# Substitutions in an antibody Fv against a bacterial DUF3791 domain-containing protein

Target sequence: MHTPYDFQLEEKPKVLQDTTNFLAYCIESYKFAKQYTGKQVISLFDKYGVLDYIIDCAGALHTTGEQYIIQDIDDYIASSGSKVTCKD

Starting Fv: VH: QITLKESGPTLVKPTQTLTLTCTFSGFSLSTSDAGVSWIRQPPGKALEWLASIWSKNLVRNNPSLKSRLTVTKDTSKNQVVLTMTNMDPVDTATYYCARTVIESIGAMGFDIWGQGTLVTVSS VL: DIQMTQSPSSLSTSVGDRVTITCRASQDIDNFLAWYQQKPGKAPKLLIYAASSLQSGVASRFSGSGSGTDFTFTISSLQPEDVATYFCQQDYSLPFTFGQGTKLEIK

Predicted complex (target, then binder):
Amino acid sequence: MHTPYDFQLEEKPKVLQDTTNFLAYCIESYKFAKQYTGKQVISLFDKYGVLDYIIDCAGALHTTGEQYIIQDIDDYIASSGSKVTCKD
Amino acid sequence: QITLKESGPTLVKPTQTLTLTCTFSGFSLSTSDAGVSWIRQPPGKALEWLASIWSKNLVRNNPSLKSRLTVTKDTSKNQVVLTMTNMDPVDTATYYCARTVIESIGAMGFDIWGQGTLVTVSS
Amino acid sequence: DIQMTQSPSSLSTSVGDRVTITCRASQDIDNFLAWYQQKPGKAPKLLIYAASSLQSGVASRFSGSGSGTDFTFTISSLQPEDVATYFCQQDYSLPFTFGQGTKLEIK
């Protein structure tokens, strides 16, 4: 059920005006979606350059839902960083 | 069987650019979650990670080397190339390339190493 | 950068003895730690990853434990072929860093 998280998605425009807050949101969303620990997510994101990717693509990512963001991060990791342009 | 081998000059003068090639077999950077890393060991000192390149175009460099490093790949030849500019005697070390494996949760290892090549930087 | 400090820097024991080497990280690295063996003139060999997972093809007398900042590498019964330098390496965050090594000798 993704409907409750659509309500939380409406808060993302406010978060996107602060890149730090949006980054934290992406980390927490990914952590809960994958059932990883915070340290596991941070380490994975560091190795694959996901933090920089999210920073570079914050504008485009804020127009998508939480589940779409998680899938986009998975796609970025699977491509080993070869996806250099933001979706949309 | 997975193998890696480093090739390139063994003697380099200060200020020159070092180019080393890692030629590997038994795995591919185009179709796997594996990568190749460059690690060096100065005589009698600890290993130092230099750079990694993952299966596509992701390159991660040791920030202490301040963009002296360029890592490129040719997946059709199973080669990874390290270029290191402005060599100095302190860069004298055995240079290794190694396969880098990252599991889905992020556990990592340099699981297969080349034999290494000693590069001496001297006038 | 995360510093990895090993202890002891060298040790000498007898065949059949239990060997314990420790590694301390300068910050919490969860279980993102590997152990390597390096014999003179040779490339390192991966023994343990994720603090405690034994690499394929590695003898079961080698083990690792710990999480956070304090890690232990153990050889349950030292064999003559285990003479080498052993080092830890953190893979929690870039740059990946190595311990200075522990030289193991047999009396």
């Amino acid at each position: 059920m993704h409907t409750p998280y659509d309500f939380q998605l409406e808060e993302k425009p406010k978060v996107l005006q602060d890149t730090t807050n949006f980054l934290a949101y992406c980390i927490e969303s990914y952590k809960f979606a994958k059932q990883y620990t915070g340290k596991q997510v941070i380490s994975l994101f560091d190795k694959y350059g996901v933090l920089d990717y999210i920073i570079d693509c914050a504008g485009a990512l804020h127009t998508t839902g939480e589940q779409y963001i998680i899938q986009d991060i998975d796609d970025y990791i699977a491509s080993s960083g070869s996806k250099v342009t933001c979706k949309d | 069987q997975i193998t890696l081998k480093e090739s390139g000059p063994t003697l380099v003068k200060p200020t020159q650019t070092l180019t080393l090639t890692c030629t590997f077999s038994g795995f591919s950077l185009s179709t796997s979650d594996a990568g190749v890393s460059w690690i060096r060991q100065p005589p009698g000192k600890a290993l130092e990670w230099l750079a990694s390149i993952w299966s596509k175009n992701l390159v991660r460099n040791n920030p202490s080397l301040k963009s002296r490093l360029t890592v490129t790949k040719d997946t059709s030849k199973n080669q990874v190339v390290l270029t290191m500019t402005n060599m100095d005697p302190v860069d004298t070390a055995t240079y290794y390339c190694a396969r880098t494996v990252i599991e889905s949760i992020g556990a990592m290892g340099f699981d297969i190493w080349g034999q290494g090549t000693l590069v001496t930087v001297s006038s | 950068d995360i510093q990895m400090t090993q202890s002891p820097s060298s040790l000498s024991t007898s065949v059949g003895d239990r060997v314990t080497i420790t590694c301390r990280a300068s910050q919490d690295i969860d279980n993102f730690l590997a152990w390597y063996q390096q014999k003179p003139g040779k490339a390192p060999k991966l023994l343990i990853y994720a603090a405690s997972s034994l690499q394929s093809g590695v003898a079961s007398r080698f083990s690792g434990s710990g999480s956070g900042t304090d890690f232990t590498f153990t050889i349950s019964s030292l064999q003559p072929e285990d003479v080498a330098t052993y080092f830890c390496q953190q893979d929690y965050s870039l740059p990946f860093t190595f311990g200075q090594g522990t030289k193991l000798e047999i009396k």

All effects on binding described here, like the structures behind them, are computed predictions and not laboratory measurements. Binder residues are marked HC (heavy chain) or LC (light chain), and unmarked residues belong to the target. Numbering runs sequentially along each chain and follows no antibody scheme.

In the starting model, the site centres on a helical stretch of the target from Lys39 to Tyr48. Lys47 forms a salt bridge with LC Asp91, hydrogen-bonds to the HC Gly106 backbone and lies against HC Met108 and LC Phe96. The light chain also covers Lys39, Gln40 and Ser43, while the heavy chain reaches Tyr36, Asp46, Tyr48 and Ser80. Each trial modifies the best design so far, called the reference, and is compared with it.

## CDR-L3 and CDR-H2

Trial 1 combines LC p.Ser93Phe and LC p.Leu94Trp. The serine grazes Asp46, and the leucine's backbone hydrogen-bonds to it. With these substitutions, the binder is expected to bind less tightly. No reliable pose emerges, so the cause is uncertain, though two large rings may crowd the loop against the helix.

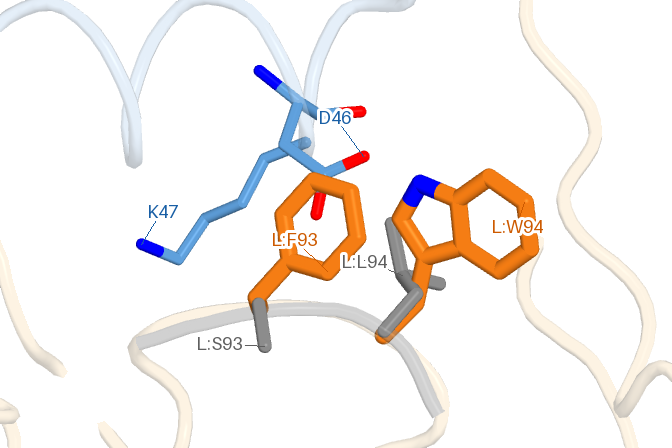
LC p.Ser93Phe and LC p.Leu94Trp are overlaid on the reference pose near Asp46 and Lys47, with old side chains in gray, new ones in orange and target residues in blue. Here and below, any dashes link polar atoms that lie close in one sampled model; only those that persist from model to model count as bonds in the text.

Trial 2 pairs HC p.Trp54Ile with HC p.Ser55Asn. The tryptophan lightly contacts Lys47, Tyr48 and Ser80, and the serine hydrogen-bonds to Ser80. The variant shows no appreciable predicted gain or loss, and the reference stands. HC Ile54 and HC Met108 now rest against Tyr48, and HC Asn55 bonds to the Ser80 backbone, but HC Lys56 loses its packing with Ser80. These changes may roughly cancel.

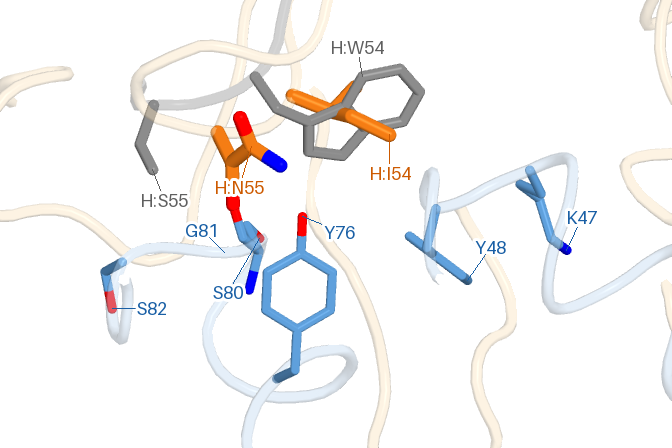
HC p.Trp54Ile and HC p.Ser55Asn appear with Lys47, Tyr48, Ser80 and Ser82.

Trial 3 makes LC p.Asp91Tyr, replacing a residue that holds Lys47 through both a salt bridge and a backbone hydrogen bond. The substitution is predicted to impair binding. The model cannot place this variant with confidence, but a likely cost is the loss of the negative charge that pairs with the lysine.

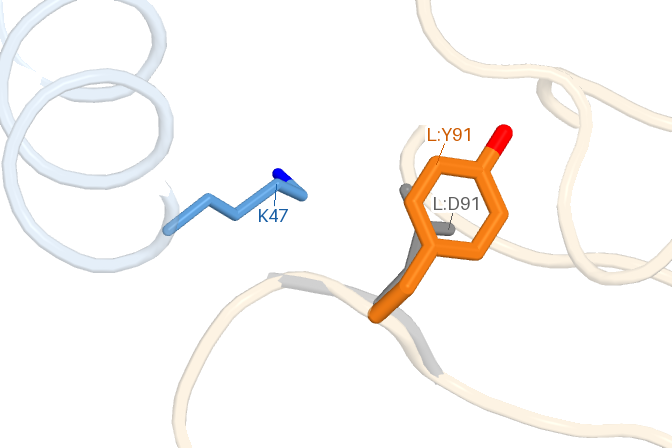
LC p.Asp91Tyr is overlaid on the reference pose beside Lys47.

Trial 4 makes LC p.Tyr92Ala. The tyrosine lies against Lys39 and Ser43, with a hydrogen bond from its backbone to Ser43. According to the structural model, the substitution increases binding to the target, and the variant becomes the reference. LC Ala92 only brushes Ser43, Leu44 and Lys47, while packing appears between HC Trp54 and Ser80 and between LC Leu94 and Lys47. Removing the bulky ring may let the surrounding loops settle closer.

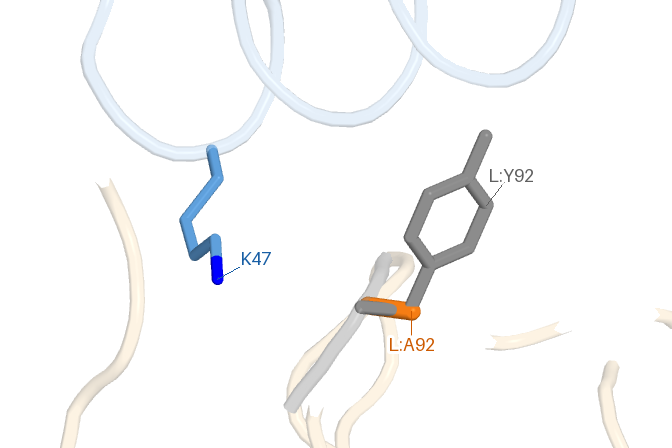
LC p.Tyr92Ala is shown with Lys47.

## CDR-H3 and neighbouring loops around Tyr48 and Ser80

Trial 5 introduces HC p.Ala107Glu, where the alanine makes only marginal contact with Tyr48. With glutamate here, the binder is expected to bind far less tightly. There is no dependable pose to inspect, but a longer, charged side chain plausibly fits badly between HC Gly106 and HC Met108, which both engage Lys47.

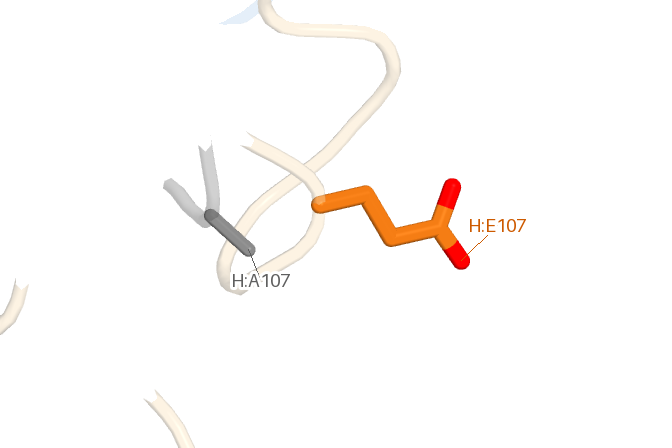
HC p.Ala107Glu is overlaid on the reference pose, with no target residue near enough to draw.

Trial 6 combines HC p.Met108Ile and LC p.Ser93Gly. The methionine rests on Lys47, and the serine just reaches Ser43. The variant is dropped, as it is predicted to bind much worse. Its placement is uncertain, and neither substitution is tested alone. Branched isoleucine may follow the lysine side chain less well than flexible methionine, or glycine may loosen CDR-L3.

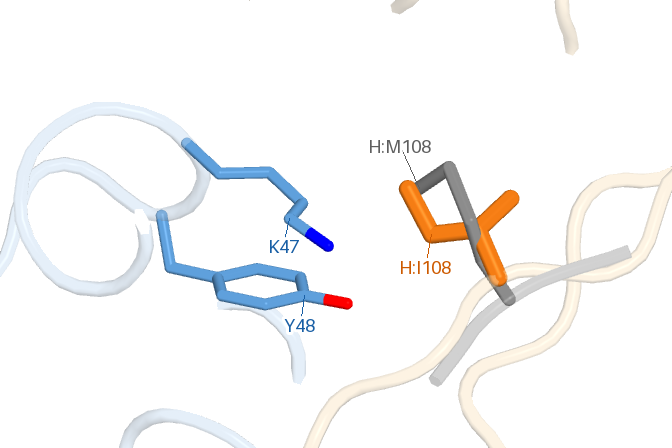
HC p.Met108Ile is shown with Lys47 and Tyr48.

Trial 7 joins HC p.Ile102Tyr to HC p.Gly106Ile. The original isoleucine sits against Tyr48 and Ser80, and the glycine's backbone hydrogen-bonds to Lys47 and Tyr48. The pair is predicted to impair binding severely. No trustworthy complex results. Both changes add bulk where CDR-H3 meets the target, so either could obstruct the fit.

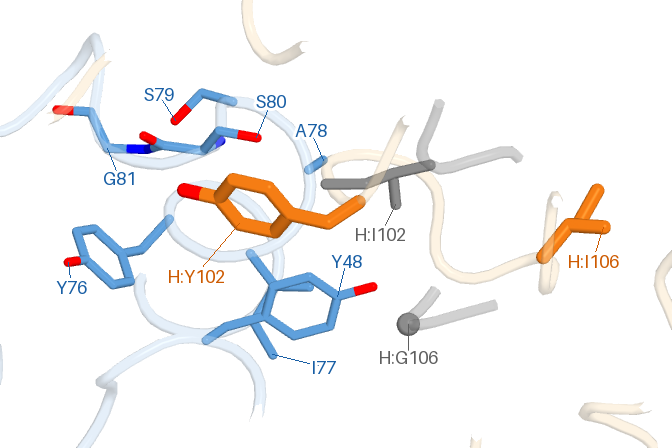
HC p.Ile102Tyr and HC p.Gly106Ile are overlaid on the reference pose near Tyr48 and the stretch from Tyr76 to Gly81.

Trial 8 tests HC p.Ser32Ile with LC p.Ser93Glu. The heavy-chain serine skims Ser79 and Ser82, and the light-chain serine skims Ser43. According to the model, the pair sharply decreases binding. The pose is unresolved, and such faint original contacts do not explain so large a loss.

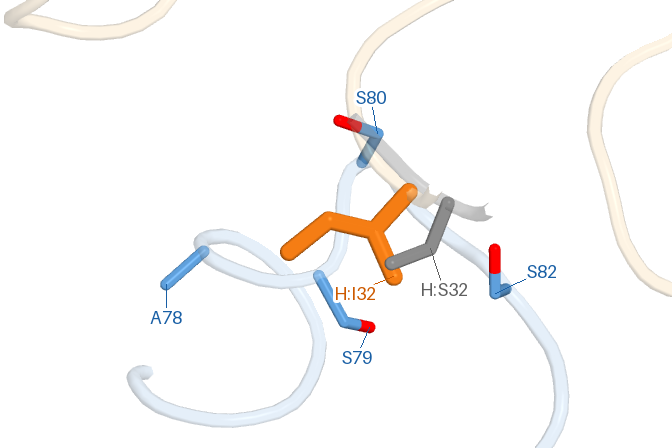
HC p.Ser32Ile appears with Ala78, Ser79, Ser80 and Ser82.

Trial 9 combines HC p.Trp54Leu and HC p.Ile102Ser. Both original residues lie against Ser80, and the isoleucine also meets Tyr48. With these substitutions, the binder is expected to bind much less tightly. The model settles on no clear pose. Shrinking both side chains plausibly removes useful nonpolar surface, although their separate effects are unknown.

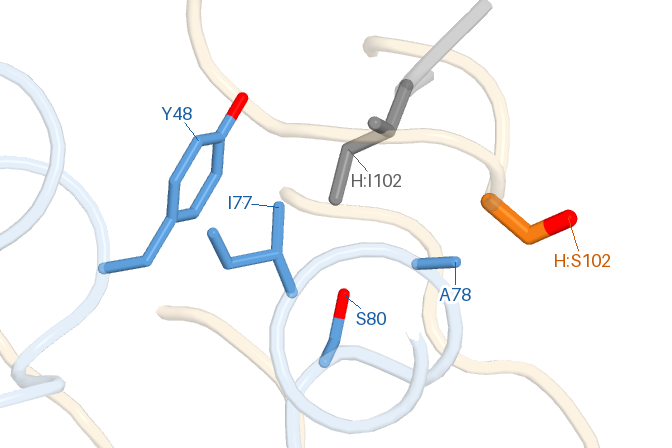
HC p.Ile102Ser is overlaid on the reference pose with Tyr48, Ile77, Ala78 and Ser80.

## The light-chain face and CDR-H1

Trial 10 makes LC p.Asp30Leu. In the current reference, the aspartate has only glancing contact with Tyr36 and Gln40. The variant is predicted to bind better and is kept as the new reference. LC Leu30 packs against both residues, LC Asp28 gains a hydrogen bond to Gln40, and HC Lys56 shifts from Ser80 to Ser82. Leucine likely suits the tyrosine ring and the glutamine's methylene groups better than a carboxylate, which is costly to remove from water.

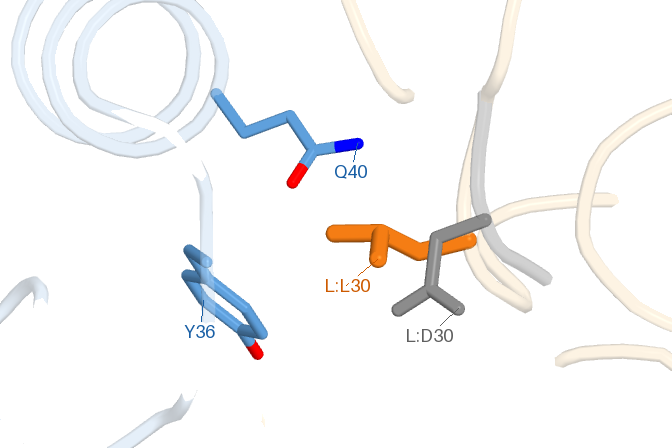
LC p.Asp30Leu is shown with Tyr36 and Gln40.

Trial 11 pairs HC p.Asp33Glu with LC p.Ala92Leu. The aspartate rests on Ser79, hydrogen-bonds to Ser82 and bonds through its backbone to Ser80, while the alanine grazes Ser43 and Leu44. The pair is predicted to improve binding, and both substitutions enter the reference. HC Glu33 keeps only the Ser79 packing, whereas LC Leu92 now fits against Gln40 and Ser43. Packing between HC Met108 and Lys47, absent from the preceding reference, returns, and the LC Asp28 backbone bonds to Gln40. Leucine may fill space left by alanine without tyrosine's rigid bulk, but the gain cannot be assigned to either substitution alone.

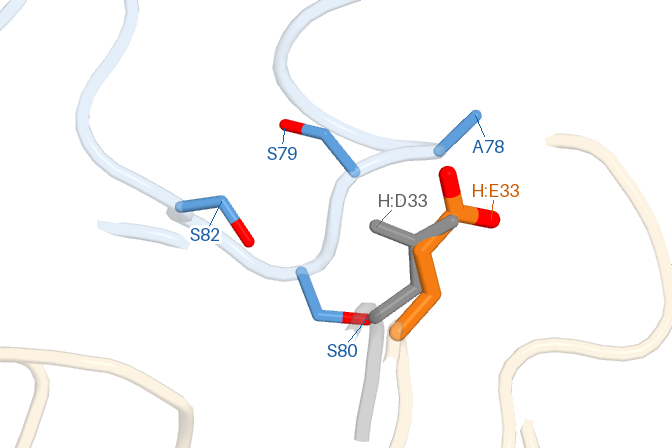
HC p.Asp33Glu appears with Ala78, Ser79, Ser80 and Ser82.

Trial 12 combines LC p.Phe32Asn and LC p.Phe96Asn, replacing rings that now lie against Leu44 and Lys47, respectively. According to the structural model, the pair greatly decreases binding. LC Asn32 scarcely reaches Lys47, and LC Asn96 makes no consistent contact. Packing is also lost between LC Leu92 and Ser43 and between LC Leu94 and Asp46. Small polar amides presumably cannot replace the broad hydrophobic surface that the rings present to the helix.

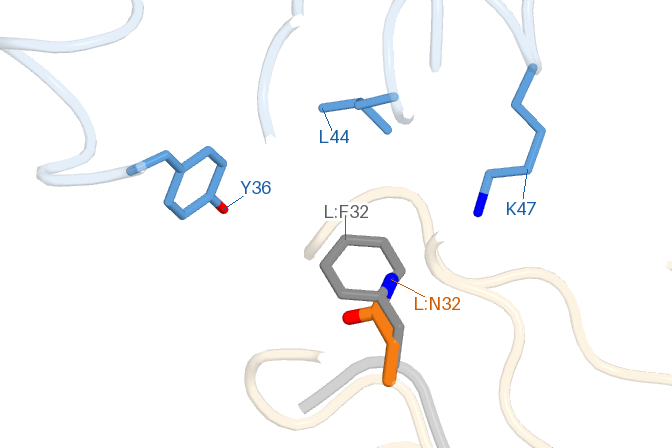
LC p.Phe32Asn is shown with Tyr36, Leu44 and Lys47.

## CDR-H3 beside Lys47 and Tyr48

Trial 13 makes HC p.Met108Trp, where the methionine lies against Lys47. With tryptophan, the binder is expected to bind less tightly. The indole retains the Lys47 contact and adds packing and a hydrogen bond with Tyr48, but HC Trp54 loses its own packing against that tyrosine. The larger ring may therefore gain its contacts at a neighbour's expense.

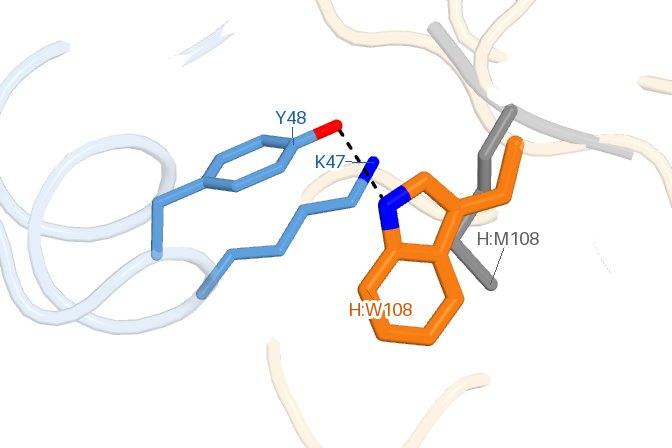
HC p.Met108Trp appears beside Lys47 and Tyr48.

Trial 14 introduces HC p.Gly106Arg at the glycine whose backbone bonds to Lys47 and Tyr48. The variant is discarded, with far worse predicted binding. HC Arg106 preserves those bonds, packs against Tyr36 and Leu44, hydrogen-bonds to Tyr36 and forms a salt bridge with Asp74. It also brings a positive charge close to Lys34. Repulsion, together with the strain of fitting a side chain in place of glycine, may outweigh the added contacts.

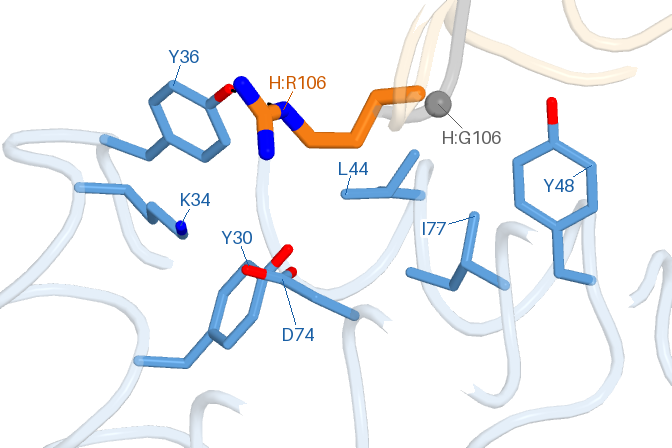
HC p.Gly106Arg is shown among Lys34, Tyr36, Leu44, Tyr48 and Asp74.

Trial 15 pairs HC p.Ile105Tyr with HC p.Gly106Asp. In this reference the isoleucine only skirts Tyr30, Lys34 and Asp74, and the glycine makes the same backbone bonds. The pair is predicted to impair binding. HC Tyr105 lightly touches Asp74, Ile77 and Ala78, while HC Asp106 keeps the backbone bonds and adds a hydrogen bond to Tyr36. Nonpolar, positive and negative replacements for HC Gly106 all accompany predicted losses. This suggests a need for glycine's small size or backbone freedom, although only arginine is tested alone.

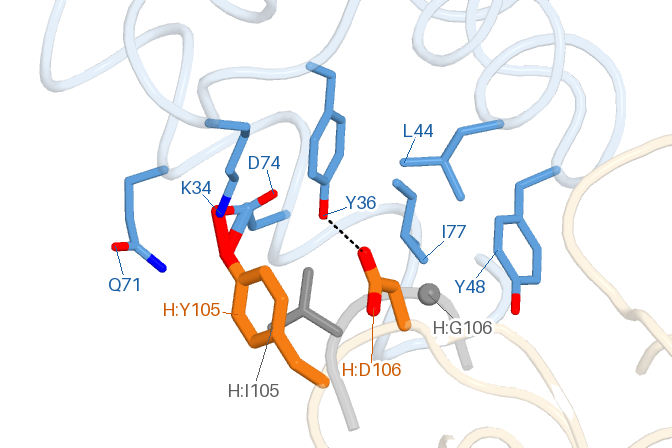
HC p.Ile105Tyr and HC p.Gly106Asp appear with Lys34, Tyr36, Tyr48, Asp74 and Ile77.

## The CDR-H2 and CDR-L1 flanks

Trial 16 makes HC p.Ser55Tyr, where the serine now has slight contact with Ser79, Ser80 and Ser82. According to the model, the substitution leaves binding essentially unaffected, so the reference is unchanged. HC Tyr55 leans on Ser82. As asparagine is also tolerated in trial 2, this position likely sits at a permissive edge of the interface.

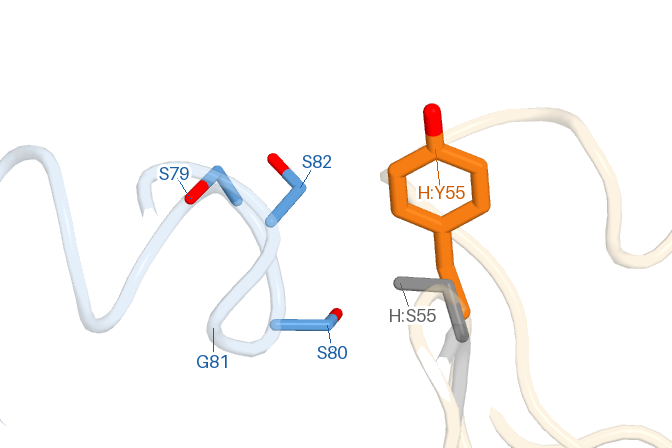
HC p.Ser55Tyr is shown with Ser79, Ser80, Gly81 and Ser82.

Trial 17 combines LC p.Leu30Phe and LC p.Phe32Leu. The original leucine covers Tyr36 and Gln40, and the original phenylalanine covers Leu44. With this exchange, the binder is expected to bind far less tightly. LC Phe30 retains only Gln40, and LC Leu32 merely grazes Lys47. Packing also disappears between HC Met108 and Lys47 and between LC Leu92 and Gln40. Because the loop's composition is unchanged, the loss suggests that shape at each position matters beyond hydrophobicity alone.

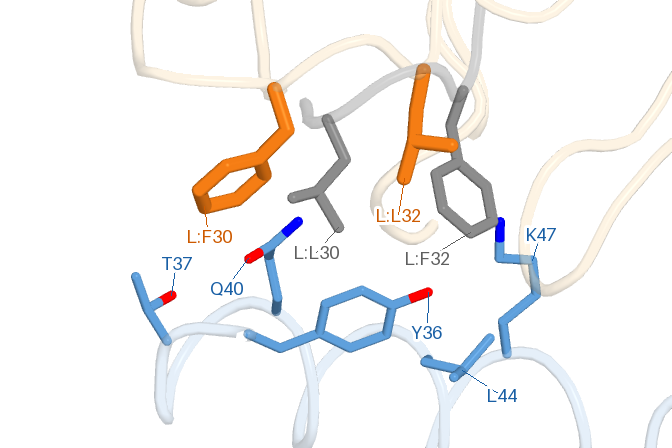
LC p.Leu30Phe and LC p.Phe32Leu appear with Tyr36, Gln40, Leu44 and Lys47.

## The whole interface

The best design overall is the reference from trial 11, which is predicted to bind far better than the starting Fv and has a confidently modelled interface. It differs from the start by HC p.Asp33Glu, LC p.Asp30Leu and LC p.Tyr92Leu, the last reached by way of alanine.

Final Fv: VH: QITLKESGPTLVKPTQTLTLTCTFSGFSLSTSEAGVSWIRQPPGKALEWLASIWSKNLVRNNPSLKSRLTVTKDTSKNQVVLTMTNMDPVDTATYYCARTVIESIGAMGFDIWGQGTLVTVSS VL: DIQMTQSPSSLSTSVGDRVTITCRASQDILNFLAWYQQKPGKAPKLLIYAASSLQSGVASRFSGSGSGTDFTFTISSLQPEDVATYFCQQDLSLPFTFGQGTKLEIK

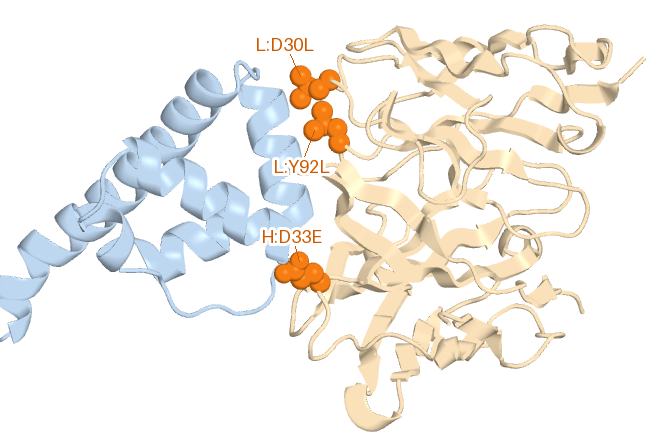
The whole final complex shows the target in pale blue and the binder in pale orange, with side chains that differ from the start as orange spheres.

The predictions favor a binder that encloses Lys47, with a carboxylate at LC 91 for its charge and with flexible HC Met108 and aromatic LC Phe96 alongside it. They favor keeping HC Gly106, whose backbone bonds to Lys47 and Tyr48, next to a small residue at HC 107. Hydrophobic HC Trp54 and HC Ile102 cover Tyr48 and Ser80. On the light-chain side, the preferred arrangement places leucine at LC 30 against Tyr36 and Gln40, phenylalanine at LC 32 against Leu44, and an aliphatic residue at LC 92 near Ser43. The preferences at HC 54, HC 102, LC 32 and LC 96 rest on paired substitutions and are less certain, while HC 55 appears tolerant.

The predictions disfavor removing the charge at LC 91, adding bulk or charge across HC 106 to 108, and trading hydrophobic contact residues for small polar ones. Extra contacts alone are a poor guide, since several variants gain them while their predicted binding falls.